Student: What surface does this minibinder cover on its target, a polymerase beta nucleotidyltransferase domain-containing protein from the Patescibacteria group?

Target: MTKQLQAEIKTIVDQLVTHYKPEKIILFGSGARGEATDESDLDILVVKKTDDNYHDRVREVSHFLSSQRPLDIVVLTPDELTKAVDEKRLFIRQIFKYGTTLYEASAQ

Starting binder: RAEEYIYLLEILEIYEKKVIKSKKIKEIFDILFDFFDKYFFISLMNGVDDLTDILFEFFKKFKRKKTKKEILELLEEFKEKLKEELKEIEKQ

Structure prediction before any mutation:
């Protein structure tokens, strides 16, 4: 992972943690596999407890984020994520198999 | 499941008509974002794994298009992909 990509990721994580306060952030896709190029999207799973419908979550997150490259943001609640894992949804299983946890809130 | 693909193809015709009527690229992207956000989430939560992947990957491709012509061409490619998957499901 290049220094430039690491800095881009850190900026995204800092923005999410500051403004959205998620429980967890996971990098997936080509970025997590070390296959990202200068033209690659960054694929990010955000886990956040919320009553908002899916579209409104994505819209809210997109409002804070600034990025030079395209971002693909998926926002799930902890319950939705647990359900997807328990039901062995392939999309989610691949995130956990190949993804990299960027942030996890402390349970304090 | 075949029903999810059939339904999505029917809905996609409605969205395609909206894209065709739109003259501004920003309006076209608003239409596409509404479609993909909604149906990606629905397919993920209903466990339609292959459709979930198709929706996610095509949405990435749409975000990179710059003109209405390119978007309409990609919409045809997307419809053909859905029809191909539906045919494979119906053979089973």
């Amino acid at each position: 992972m290049t220094k430039q990509l690491q800095a881009e990721i850190k900026t995204i994580v800092d923005q999410l943690v500051t403004h959205y306060k998620p429980e967890k952030i996971i990098l997936f896709g080509s970025g997590a596999r070390g296959e990202a190029t200068d033209e690659s999207d960054l694929d990010i799973l955000v886990v956040k407890k919320t009553d908002d419908n899916y579209h409104d979550r994505v819209r809210e997150v997109s409002h804070f984020l600034s990025s030079q490259r395209p971002l693909d943001i998926v926002v799930l609640t902890p319950d939705e994520l647990t359900k997807a894992v328990d039901e062995k949804r392939l999309f989610i299983r691949q995130i956990f198999k190949y993804g990299t946890t960027l942030y996890e809130a402390s349970a304090q | 499941r075949a029903e999810e693909y059939i339904y999505l193809l029917e809905i996609l015709e409605i969205y395609e008509k909206k894209v065709i009527k739109s003259k501004k690229i920003k309006e076209i992207f608003d239409i596409l974002f509404d479609f993909f956000d909604k149906y990606f989430f629905i397919s993920l939560m209903n466990g339609v794994d292959d459709l979930t992947d198709i929706l996610f990957e095509f949405f990435k491709k749409f975000k990179r298009k710059k003109t209405k012509k390119e978007i309409l061409e990609l919409l045809e490619e997307f419809k053909e992909k859905l029809k191909e998957e539906l045919k494979e499901i119906e053979k089973q």

Tutor: The binder's second and third helices cover a hydrophobic patch around target Y54, V74, L76 and F91, and an acidic stretch that includes target D41, D43 and D72. All the structures and binding effects we discuss are predicted rather than measured.

Student: Does D34→E in the binder compromise recognition of the target?

Tutor: No, predicted recognition improves. In helix 2, D34 has no steady contact, while the longer glutamate just brushes target H55. Binder D37 also gains packing against target V58. Small adjustments at this edge may explain the benefit. This variant becomes the parent sequence.

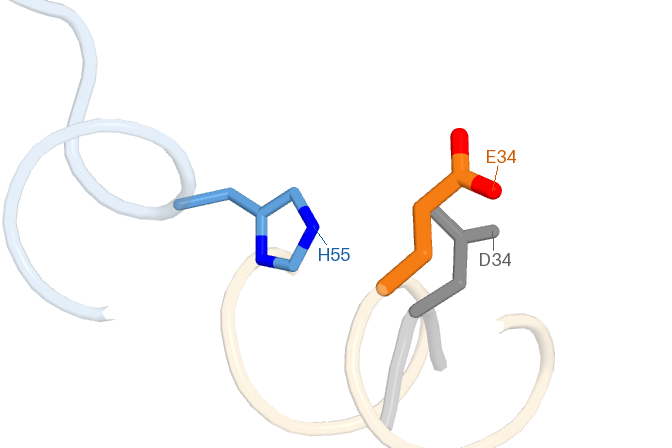
Binder D34→E beside target H55, with the old side chain gray, the new one orange and target residues blue. Throughout, dashed lines are the polar contacts of just the one model drawn; only those that persist from model to model count as bonds in the text.

Student: Is the F40→Y variant a poorer binder than the parent sequence?

Tutor: Yes, it is predicted to be far poorer. F40, in helix 2, rests against target Y54, V74 and F91, and tyrosine leaves no reliable bound arrangement. Its hydroxyl probably finds neither room nor a hydrogen-bond partner in this greasy site.

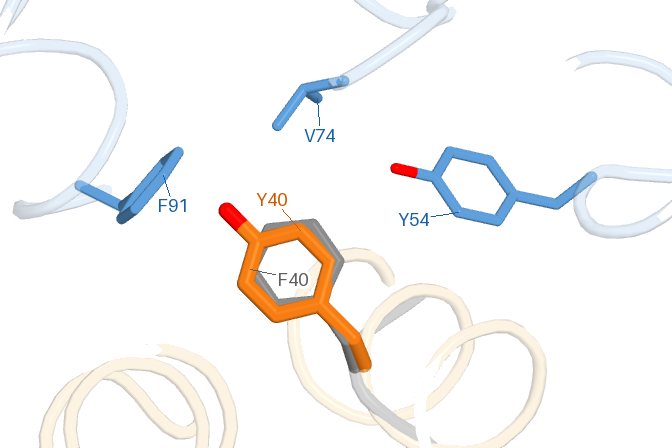
Binder F40→Y, overlaid on the parent's pose, with target Y54, V74 and F91.

Student: How would N46→I change the interaction?

Tutor: It likely wouldn't change the predicted binding. At the end of helix 2, both side chains only graze target R89, so the added hydrophobic surface has little to cover. We keep N46.

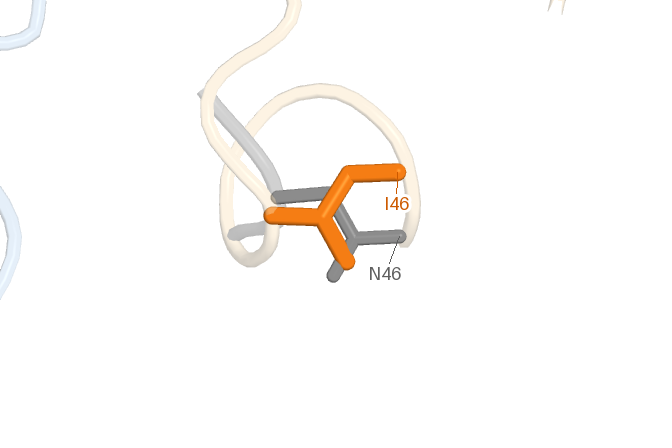
Binder N46→I, with no target residue near enough to show.

Student: Does E34→Q compromise recognition?

Tutor: No, predicted recognition is essentially unaffected. Glutamine sits more fully against target H55 than glutamate does. Since the two have similar lengths, reach may matter more here than negative charge. E34 stays.

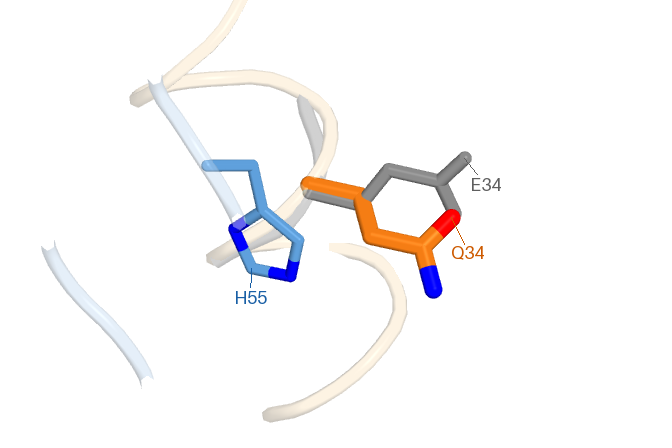
Binder E34→Q beside target H55.

Student: Does D53→M make a poorer binder than the parent sequence?

Tutor: No, it is predicted to be a better one. In helix 3, D53 only skims target L90 and F91, whereas methionine settles against F91. A flexible nonpolar chain plausibly suits that ring better than a carboxylate. Elsewhere, binder M45 and G47 gain backbone hydrogen bonds to target K83 and R89 respectively, and binder D49 now leans on R89. The parent sequence now carries E34 and M53.

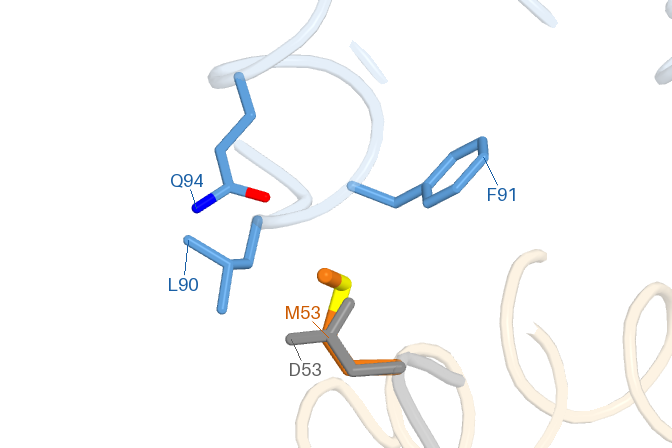
Binder D53→M with target L90, F91 and Q94.

Student: How would F41→L change the interaction?

Tutor: It would greatly weaken it, according to the prediction. From helix 2, F41 spans target Y54, L76 and E80, but leucine reaches only Y54. Being hydrophobic seems insufficient without the breadth of the ring.

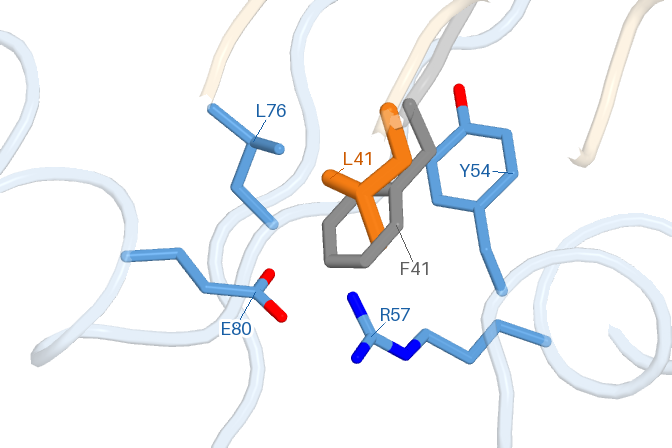
Binder F41→L with target Y54, R57, L76 and E80.

Student: Does F33→A compromise recognition?

Tutor: No, predicted recognition is about the same. F33, in helix 2, has only glancing contact with target H55, as does alanine, so this ring appears to contribute little. Binder K60 picks up packing against target D41, with no net benefit. We keep F33.

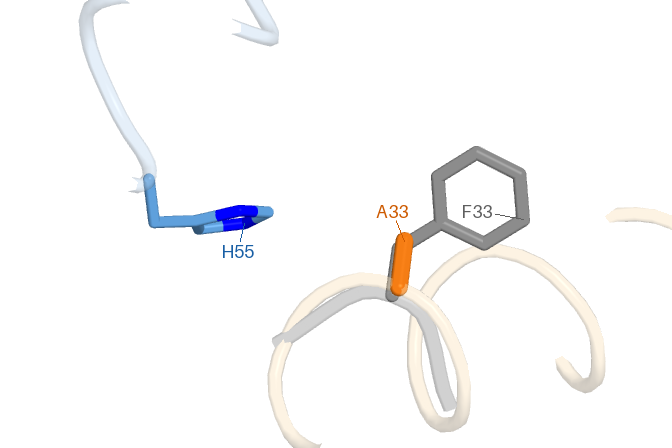
Binder F33→A near target H55.

Student: Is the L44→Y variant a poorer binder than the parent sequence?

Tutor: Yes, far poorer in the prediction. L44, in helix 2, nestles among target L76, R89 and F91. With tyrosine, the binder has no dependable placement, probably because a long, rigid side chain with a polar tip cannot fit where leucine does.

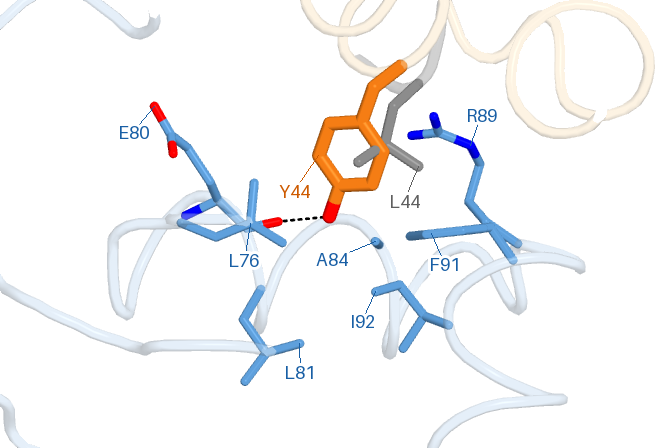
Binder L44→Y with surrounding target residues, including L76, R89, F91 and I92.

Student: How would F56→E change the interaction?

Tutor: It is expected to weaken it sharply. F56, in helix 3, lies against target F28, D43, D72 and F91. Glutamate keeps only the F91 packing and brings negative charge close to both aspartates, so lost packing and repulsion probably combine. Binder D49 also loses its salt bridge to target R89, although binder M53 gains contact with target L90.

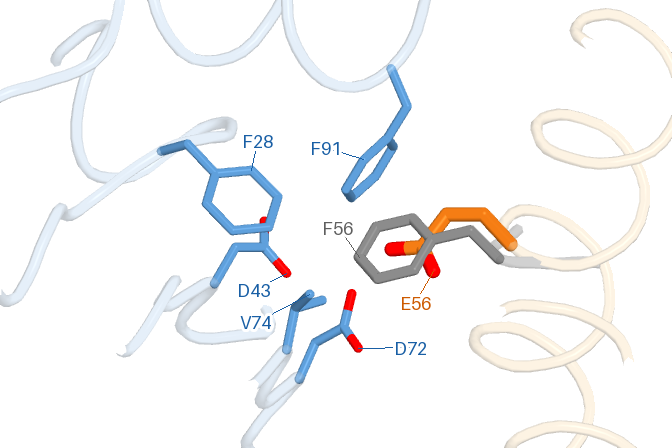
Binder F56→E with target F28, D43, D72, V74 and F91.

Student: Does K63→L compromise recognition?

Tutor: Yes, predicted recognition is severely compromised. K63, in helix 3, forms a salt bridge with target D72 and a hydrogen bond to the backbone of target L71. Leucine's side chain can make neither, which may be why no convincing complex emerges.

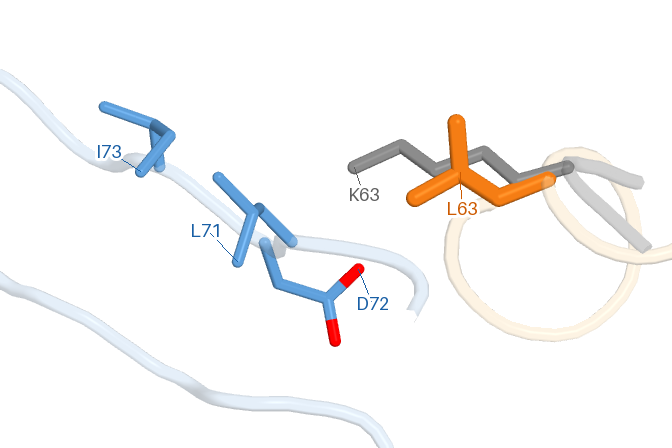
Binder K63→L, overlaid on the parent's pose, with target L71, D72 and I73.

Student: Does G47→Y give a poorer binder than the parent sequence?

Tutor: Yes, a much poorer one is predicted. G47, in the loop between helices 2 and 3, makes a backbone hydrogen bond to target R89. Tyrosine keeps it and adds packing against target K83, E87 and R89. However, binder L44 loses contact with R89, and binder M45 loses its backbone bond to K83. The turn may need glycine's small size or backbone freedom.

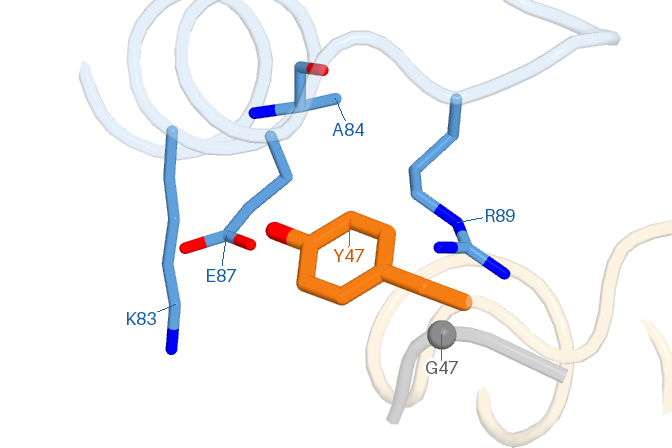
Binder G47→Y with target K83, A84, E87 and R89.

Student: How would F33→S change the interaction?

Tutor: Predicted binding would hardly change. Serine, like phenylalanine, just skirts target H55. Binder G47's hydrogen bond and D49's packing with target R89 both drop out, and the contacts don't explain why that costs so little.

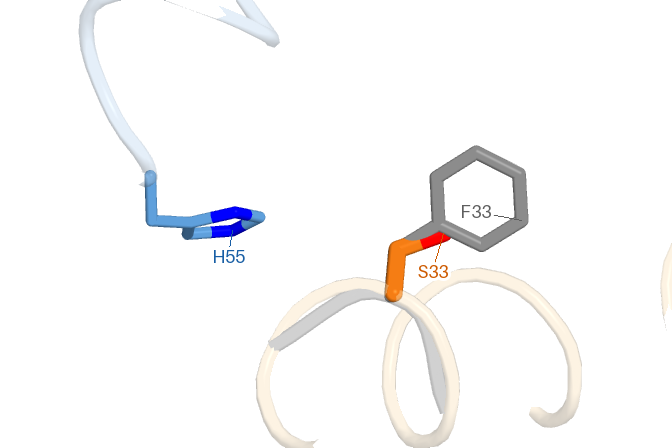
Binder F33→S near target H55.

Student: Does F33→M compromise recognition?

Tutor: No, recognition is predicted to stay about level. Methionine makes fuller contact with target H55, to no clear advantage. With alanine, serine and methionine all matching phenylalanine, this position looks permissive. F33 stays.

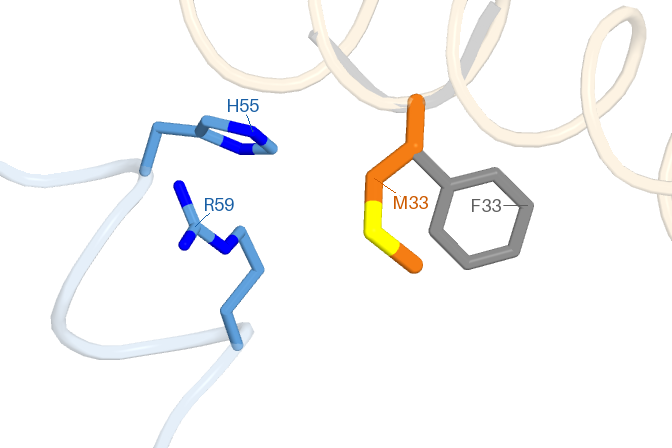
Binder F33→M with target H55 and R59.

Student: Is the D49→L variant a poorer binder than the parent sequence?

Tutor: Yes, it is modelled as far poorer. D49, early in helix 3, lies against target R89 and L90, with a salt bridge to R89 and a hydrogen bond to L90's backbone. Leucine retains the packing but loses both polar links, which probably anchor this target loop. Nearby contacts shift too: binder L44 trades target R89 for I92, binder M45 switches its backbone bond from target K83 to R89, and binder D37 loses target V58.

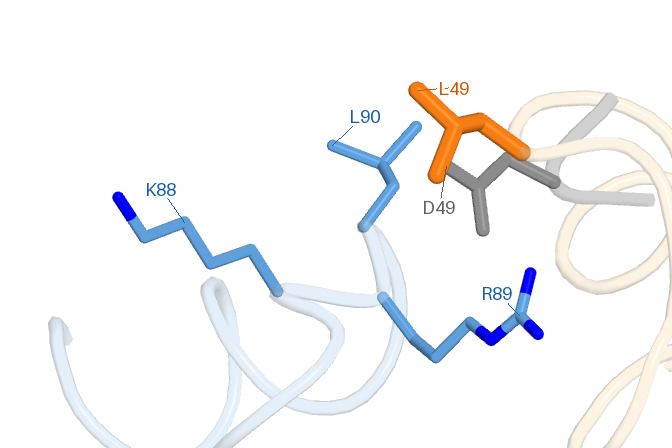
Binder D49→L with target K88, R89 and L90.

Student: How would E16→R change the interaction?

Tutor: It would leave predicted binding much as it is. This position is in helix 1, and neither side chain makes lasting contact with the target, which likely explains why reversing the charge does so little.

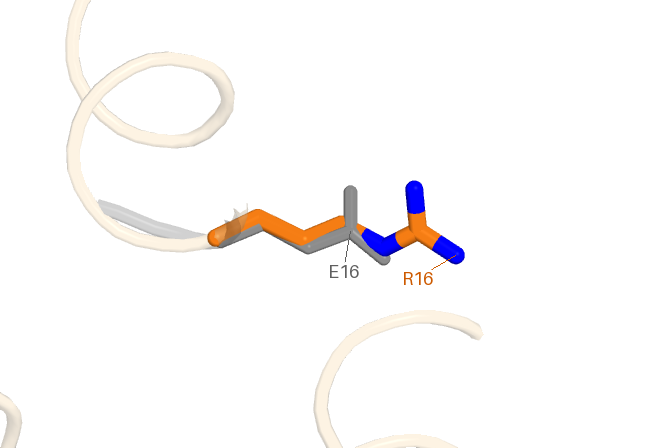
Binder E16→R, with no target residue close enough to draw.

Student: Does R64→Q compromise recognition?

Tutor: Yes, predicted recognition is compromised. R64, in helix 3, forms a salt bridge with target D41, hydrogen-bonds to the backbone of target E39 and rests on target P70. Glutamine merely grazes D41, presumably lacking the necessary reach and charge. Binder M53 gains packing on target L90, while binder D49 loses packing on target R89. We keep R64.

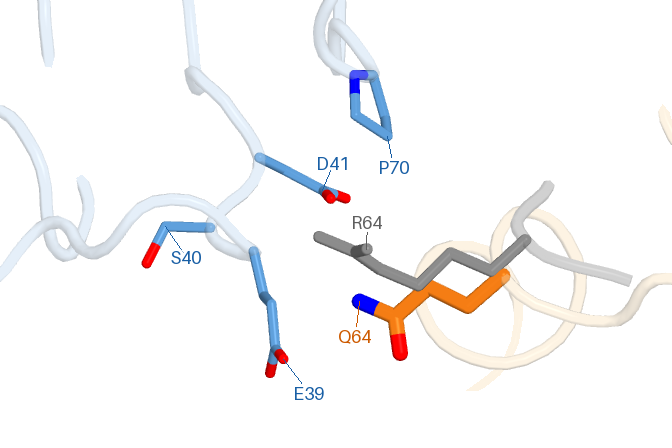
Binder R64→Q with target E39, S40, D41 and P70.

Student: Which design comes out best overall?

Tutor: The one carrying D34→E and D53→M. It is predicted to bind far better than the start, with a confidently modelled interface.

Final binder: RAEEYIYLLEILEIYEKKVIKSKKIKEIFDILFEFFDKYFFISLMNGVDDLTMILFEFFKKFKRKKTKKEILELLEEFKEKLKEELKEIEKQ

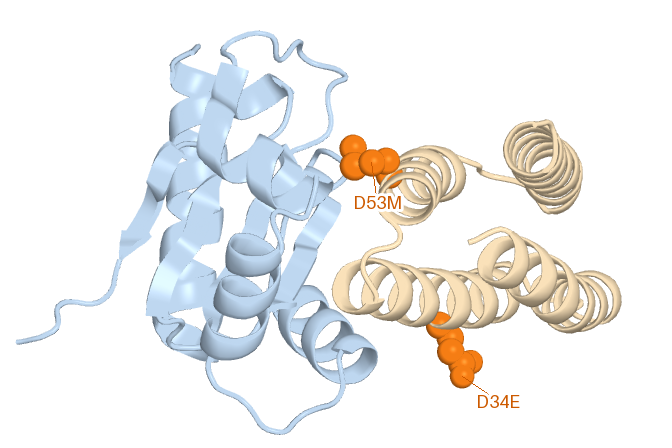
The final complex, with the target pale blue, the binder pale orange and the changed side chains E34 and M53 as orange spheres.

Student: What does this target want from a binder?

Tutor: The predictions favor closely fitting nonpolar side chains across the hydrophobic patch: phenylalanine at binder positions 40, 41 and 56, leucine at 44, and methionine at 53 against target F91. Around them, they favor complementary charges, with binder K63 and R64 facing target D72 and D41, and binder D49 facing target R89. Glycine suits the turn at binder position 47, and glutamate or glutamine suits 34. Binder positions 16, 33 and 46 tolerate the changes tried.

The predictions argue against tyrosine at binder positions 40, 44 or 47, shrinking F41 to leucine, putting an acid at 56, or removing the charges at 49, 63 or 64. Extra contact appears useful only when it preserves the surrounding fit and polar links.